# Reading the interface of a minibinder for NADH-quinone oxidoreductase

Target, NADH-quinone oxidoreductase from Selenomonadaceae: MRTQYFSKERLAKLVEVFPKATFDAEAEEPAFIVTAADFPAVLRALKEKEGFDRLGNLTAVDWKDHIEMVYHLYNMEENVKLEVKAALDSAAPVIESATSLYPGAEFEEREVYDLMGVEFLSHPDLRRILMPDNYPAHPLRKDFVAPVPKMEGGKLVWLKKAPTS

Starting minibinder, 68 residues: SKRRQRRETLSDIKQAEDLLMEVYRKYKAAVKRNPKYKRMYERIFKNFAKGYLAIIRQLKDKYKALLQ

Here is the predicted structure of the unmutated complex.
Amino acid sequence: MRTQYFSKERLAKLVEVFPKATFDAEAEEPAFIVTAADFPAVLRALKEKEGFDRLGNLTAVDWKDHIEMVYHLYNMEENVKLEVKAALDSAAPVIESATSLYPGAEFEEREVYDLMGVEFLSHPDLRRILMPDNYPAHPLRKDFVAPVPKMEGGKLVWLKKAPTS
Amino acid sequence: SKRRQRRETLSDIKQAEDLLMEVYRKYKAAVKRNPKYKRMYERIFKNFAKGYLAIIRQLKDKYKALLQ
Repeated sequence: MRTQYFSKERLAKLVEVFPKATFDAEAEEPAFIVTAADFPAVLRALKEKEGFDRLGNLTAVDWKDHIEMVYHLYNMEENVKLEVKAALDSAAPVIESATSLYPGAEFEEREVYDLMGVEFLSHPDLRRILMPDNYPAHPLRKDFVAPVPKMEGGKLVWLKKAPTS
Repeated sequence: SKRRQRRETLSDIKQAEDLLMEVYRKYKAAVKRNPKYKRMYERIFKNFAKGYLAIIRQLKDKYKALLQ
């Protein structure tokens, strides 16, 4: 049997609890759109009250003026899925880590931090996972400009600009 | 002084090669964790490696010049 999508009736009840949250009532499978501030409480309610016991994956999308976090949640007992989205400021993208509720999010959050520059508050070990620790850029951002590698004082460093002299 | 410069250049080459290998290992681990994103990880690694290979080439040329 195919995985079912979380019902619009149940989404509407969540909006009563989280009045800043929205969904497109005309979409067949509407994403639940929440603020970054409400995100931790929304995830807790989804896990504890609605039985969403599994985070399938999380991704980030760069939309010029904001970064959109996308979380795919599953209620395995009911065979139900839901997509949760939160918009973050591109200049300072910050959101609470999902790891307190979904420990399996740890490496995916490190990947989003490394490649997109999103800071995950309360993450247990937030550090780059693909690029070097001192890499000064996030390669999947739309404004990415490749840093220039250089040997400085016997160490390999990454410069955002060429040194002036 | 040319002897010191040669030793320092060899050390710099080894540092650059070691860091490239570290990033290569991270890339391989990322593919193992999430094979569906293999092409994305590969593109990122190859773009990163291009800058490192250029530095390694420059350092090897410097070393050859110090032998003359």

The target site includes helical residues Phe107, Glu111 and Leu115, loop residues from Ile129 to Leu140, and strands bearing Pro149, Met151, Leu156 and Trp158. The binder meets it with two helices joined by a loop.

Nothing here is measured; all structures and outcomes are computed predictions. Each design is built from and compared with the baseline, the best design so far.

## Along the target's strands

Problem: In binder helix 2, Arg43 grazes target Leu140 and Leu59 rests against Met151. What do Arg43→Leu and Leu59→Val do together?

Solution: The design is a poorer predicted binder, so the baseline stays. Neither new residue keeps a steady target contact. Valine may be too short to reach Met151, though either edit could be responsible.

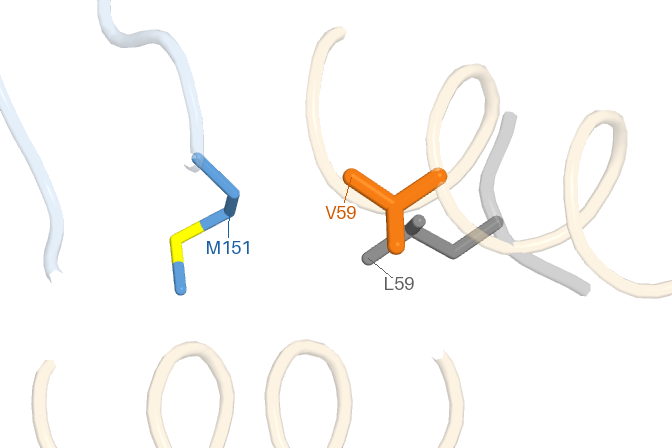
Leu59→Val beside target Met151, with the old side chain gray, the new one orange and the target blue. Each close-up shows one of several predicted models, with close polar atoms joined by dashes; the text follows the consensus of the predictions, so the two can differ.

Problem: Binder Tyr52, in helix 2, lies against target Leu156 and Trp158. How does Tyr52→Lys fare?

Solution: It is predicted to weaken binding greatly and is dropped. The binder cannot be placed reliably, so its contacts are unknown. A charge is probably unwelcome on this nonpolar patch.

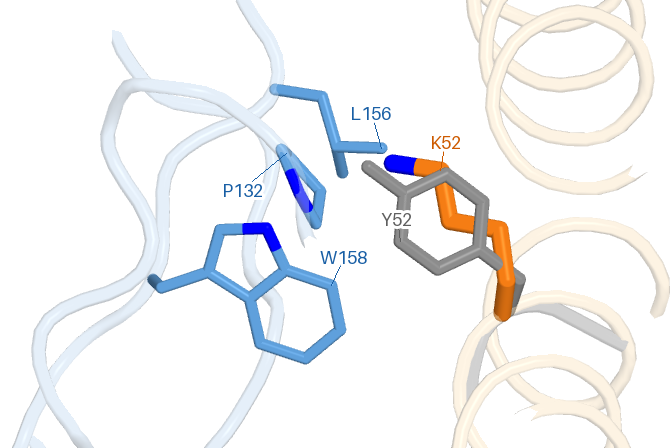
Tyr52→Lys, laid onto the baseline's pose, with target Pro132, Leu156 and Trp158.

Problem: Binder Gln15, in helix 1, hydrogen-bonds to the backbone of target Gly154, while binder Arg43 brushes Leu140. What follows from Gln15→Val with Arg43→Met?

Solution: Predicted binding is about the same, and neither edit is kept. Val15 meets target Met151, binder Leu19 gains contact with target Leu156, and Met43 has no steady partner. New packing may offset the lost hydrogen bond.

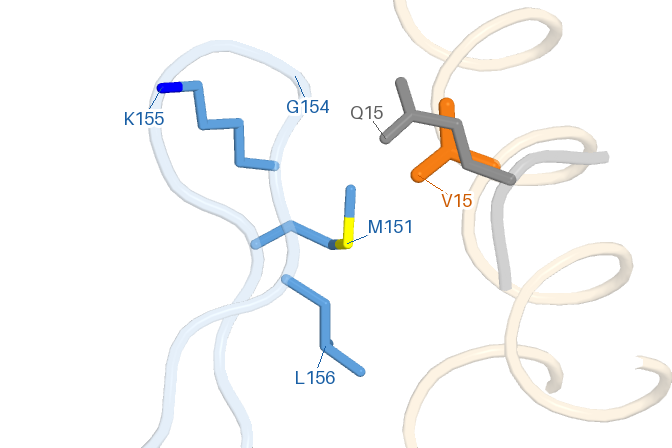
Gln15→Val near target Met151, Gly154 and Leu156.

## Around the binder's loop

Problem: Tyr37, in the binder's loop, only skims target Asn57 and Thr59. What does Tyr37→Lys do?

Solution: This design is a far better predicted binder and becomes the baseline. Lys37 forms a salt bridge with target Glu111, and this charge pairing likely drives the gain. Other binder contacts shift too: Leu19 reaches target Leu156, Lys26 bonds to Met131's backbone, Glu22 nears the like-charged Asp133, and Met40 leaves Leu140.

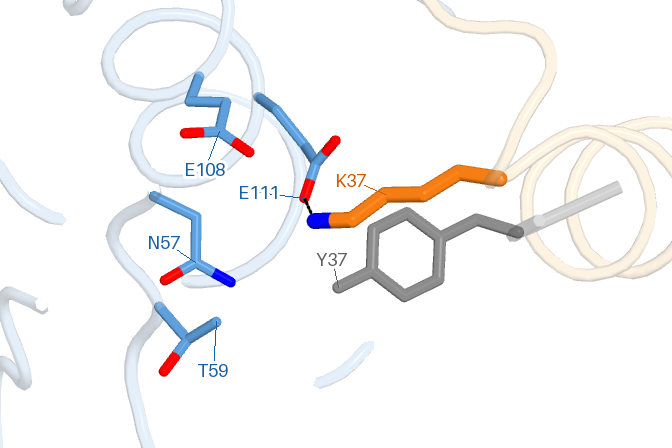
Tyr37→Lys with target Asn57, Thr59, Glu108 and Glu111.

Problem: Binder Arg33, in helix 1, leans on target Phe107. What happens with Arg33→Asp?

Solution: The edit is predicted to weaken binding and is set aside. Asp33 still touches Phe107, while binder Leu19 loses target Pro132. A short, negative side chain may suit an aromatic ring less well than long, positive arginine.

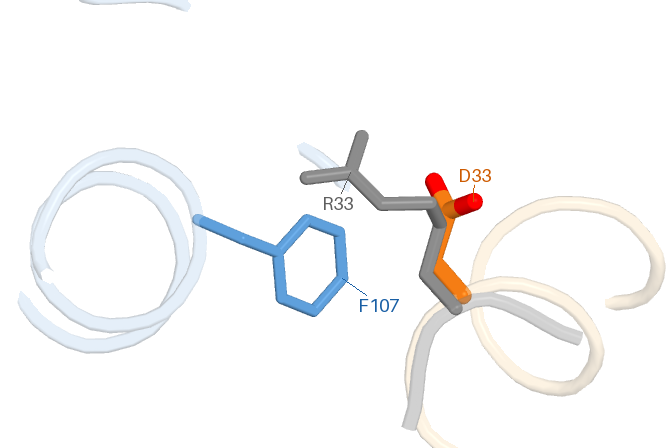
Arg33→Asp beside target Phe107.

## Facing the target's helical residues and loops

Problem: Binder Tyr41, in helix 2, hydrogen-bonds to target Glu111 and nestles against it, Ile129 and Leu130. How does Tyr41→Arg compare?

Solution: It gives a far poorer predicted binder, so tyrosine stays. Arg41 forms a salt bridge with Glu111, but binder Lys37 loses its packing there and Leu19 loses target Pro132. The added charge apparently cannot replace the ring's fit.

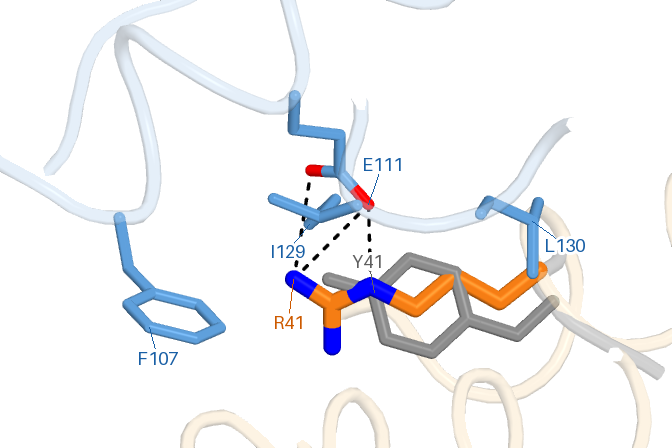
Tyr41→Arg among target Phe107, Glu111, Ile129 and Leu130.

Problem: Binder Leu19, in helix 1, touches target Pro132, Leu156 and Trp158. What is the effect of Leu19→Arg?

Solution: The result is a poorer predicted binder and is not kept. Arg19 retains only Leu156. Losing nonpolar packing probably outweighs the contacts gained by binder Gln15 and Ala30.

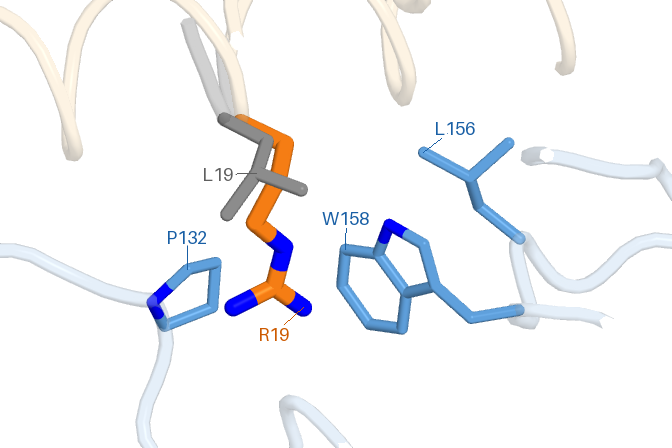
Leu19→Arg with target Pro132, Leu156 and Trp158.

Problem: Binder Tyr41 offers target Glu111 both a ring and a hydrogen bond. What comes of Tyr41→Phe, which removes the hydroxyl?

Solution: It is predicted to weaken binding, and the baseline stands. Phe41 contacts target Glu111 and Ile129 but lacks the hydrogen bond and the Leu130 contact, suggesting that the hydroxyl contributes.

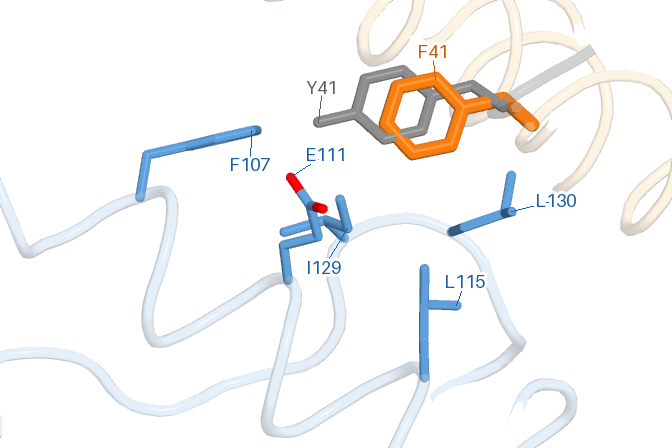
Tyr41→Phe near target Glu111, Ile129 and Leu130.

Problem: Binder Val23, in helix 1, sits on target Pro132. Does Val23→Ile make a difference?

Solution: Predicted binding hardly moves, so valine remains. Ile23 touches the same proline while binder Leu19 loses it, perhaps an even trade.

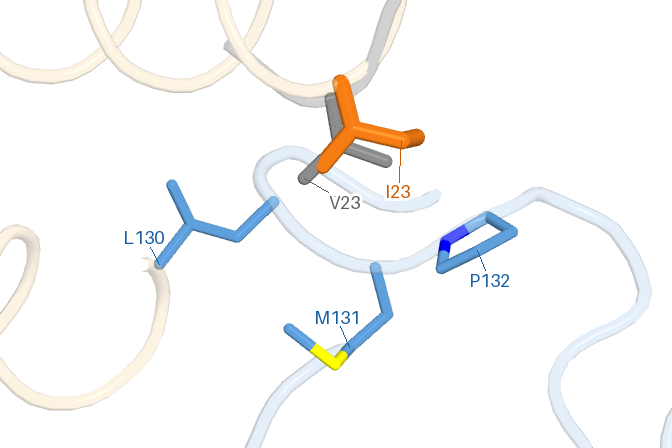
Val23→Ile beside target Leu130, Met131 and Pro132.

## Across the strands and the Leu130 loop

Problem: Binder Ile55, in helix 2, contacts target Pro149. How does Ile55→Leu fare?

Solution: The edit is predicted to strengthen binding and joins the baseline. Leu55 also contacts Pro149, so the contacts alone do not explain the gain. Leucine's greater preference for helices may help.

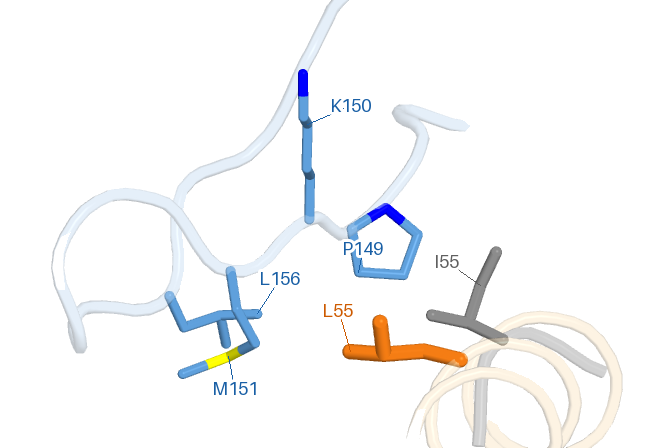
Ile55→Leu with target Pro149, Met151 and Leu156.

Problem: Binder Ala30, in helix 1, scarcely reaches target Phe107, Ile129 and Leu130, while binder Tyr52 covers Pro149, Leu156 and Trp158. What do Ala30→Leu and Tyr52→Met do together?

Solution: They make a better predicted binder, and both carry forward. Leu30 settles against the residues alanine only grazes, and Met52 keeps tyrosine's partners. Binder Met40 and Leu55 gain contacts, while Lys26 loses some. Fuller nonpolar packing is a plausible cause, but neither edit is tested alone.

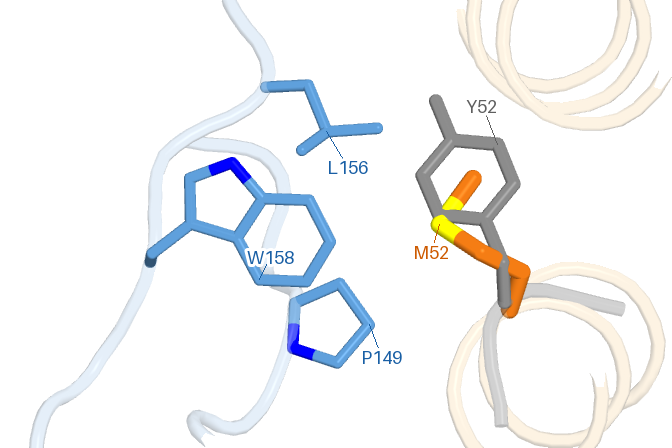
Tyr52→Met against target Pro149, Leu156 and Trp158.

Problem: Binder Lys26, in helix 1, lies along target Leu130. What does Lys26→Arg bring?

Solution: Predicted binding stays level, and lysine is retained. Arg26 keeps Leu130, adding a hydrogen bond to target Met131's backbone and a salt bridge with Asp133. These may only repay the cost of displacing water.

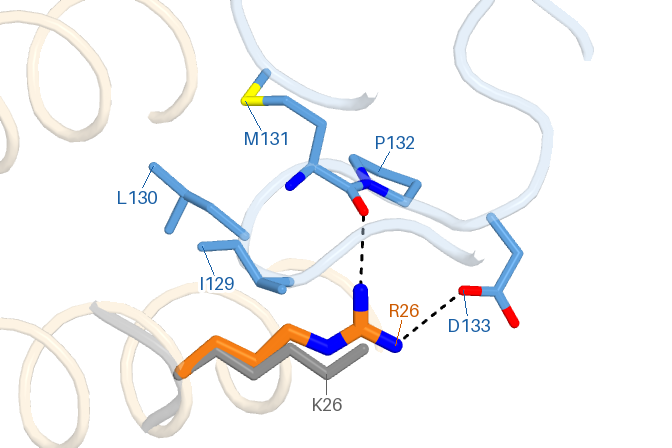
Lys26→Arg near target Leu130, Met131 and Asp133.

Problem: Binder Gln15 now hydrogen-bonds to the target backbone at Gly154 and Leu156. What happens with Gln15→Ile?

Solution: The design is a comparable predicted binder, and glutamine stays. Ile15 rests on target Met151, as valine does, again suggesting that packing can substitute for hydrogen bonding here.

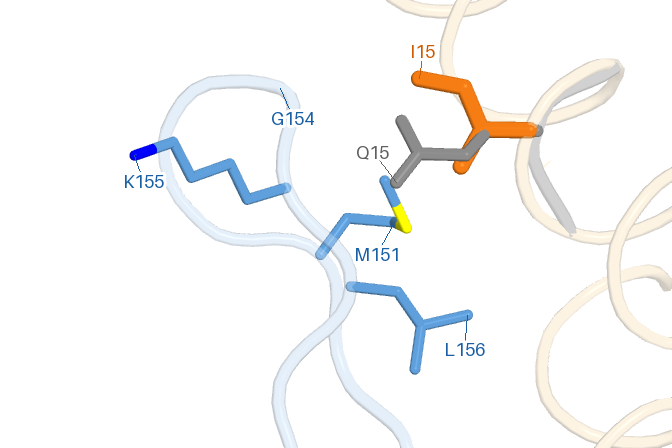
Gln15→Ile with target Met151, Gly154 and Leu156.

Problem: In binder helix 2, Gly51 brushes target Pro149, and Leu55 touches Pro149, Met151 and Leu156. What results from Gly51→Ile with Leu55→Tyr?

Solution: Little changes in predicted binding, and neither is adopted. Ile51 meets Pro149, while Tyr55 spans target Pro149 to Met151 and bonds to the latter's backbone. Binder Met52 loses Leu156 and Leu59 loses Met151, so the added bulk seems to redistribute contact.

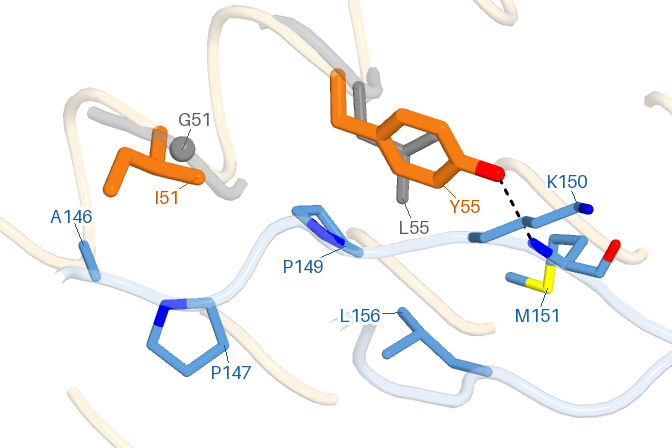
Gly51→Ile and Leu55→Tyr near target Pro149, Lys150, Met151 and Leu156.

Problem: The baseline's Lys26 rests on target Leu130. How does Lys26→Phe compare?

Solution: Predicted binding is essentially unchanged, so the baseline holds. Phe26 touches the same leucine, suggesting that this contact needs no positive charge.

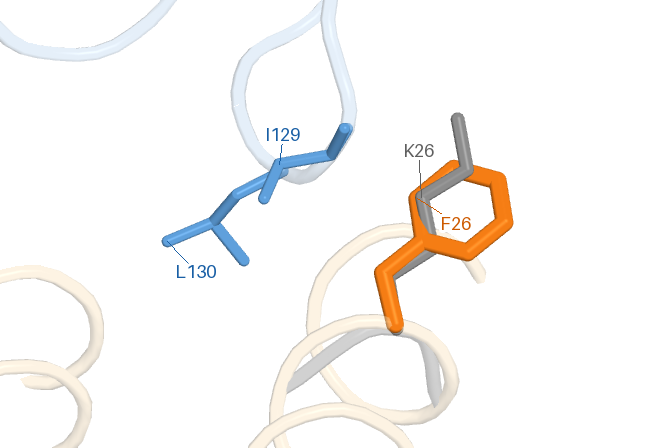
Lys26→Phe beside target Ile129 and Leu130.

Problem: In binder helix 1, Thr9 has no steady target partner and Lys26 contacts target Leu130. What do Thr9→Val and Lys26→Arg do together?

Solution: The pair leaves predicted binding about where it is and is not kept. Val9 finds no partner either. Arg26 again adds its bonds to target Met131 and Asp133, without evident benefit.

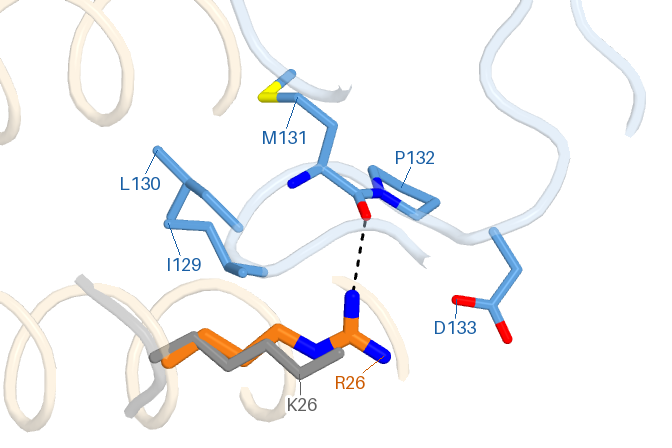
Lys26→Arg with target Leu130, Met131 and Asp133.

## The whole interface

The best design carries Ala30→Leu, Tyr37→Lys, Tyr52→Met and Ile55→Leu, and is a far better predicted binder than the start.

Its sequence: SKRRQRRETLSDIKQAEDLLMEVYRKYKALVKRNPKKKRMYERIFKNFAKGMLALIRQLKDKYKALLQ

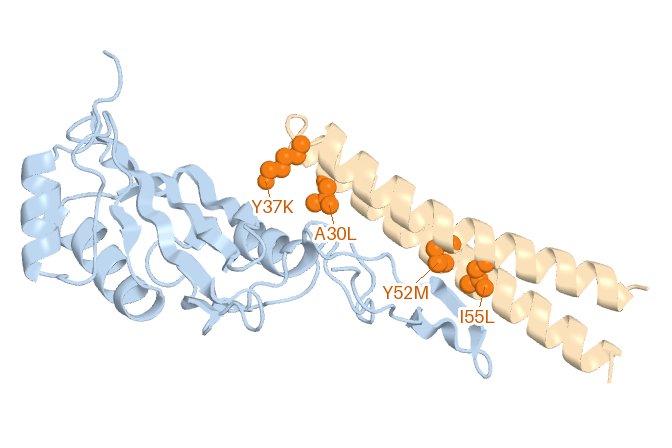
The final complex, with the target pale blue, the binder pale orange and side chains that differ from the start as orange spheres.

At target Glu111, the predictions favor a salt bridge from binder Lys37 together with the ring and hydroxyl of Tyr41. Elsewhere they mostly favor nonpolar side chains: binder Leu19 against target Pro132 and Leu156, Leu55 on the strands, and, as a pair, Leu30 by Phe107 with Met52 by Trp158. Binder Ile44 and Phe48 pack broadly against the target, although no design tests them.

The predictions disfavor positive charges at binder positions 19 and 52, aspartate at 33, and arginine or phenylalanine at 41. Shortening Leu59 is suspect, though it is tried only alongside another edit. Positions 15, 23 and 26 tolerate the alternatives tried, and extra polar bonds at 26 bring no clear predicted gain.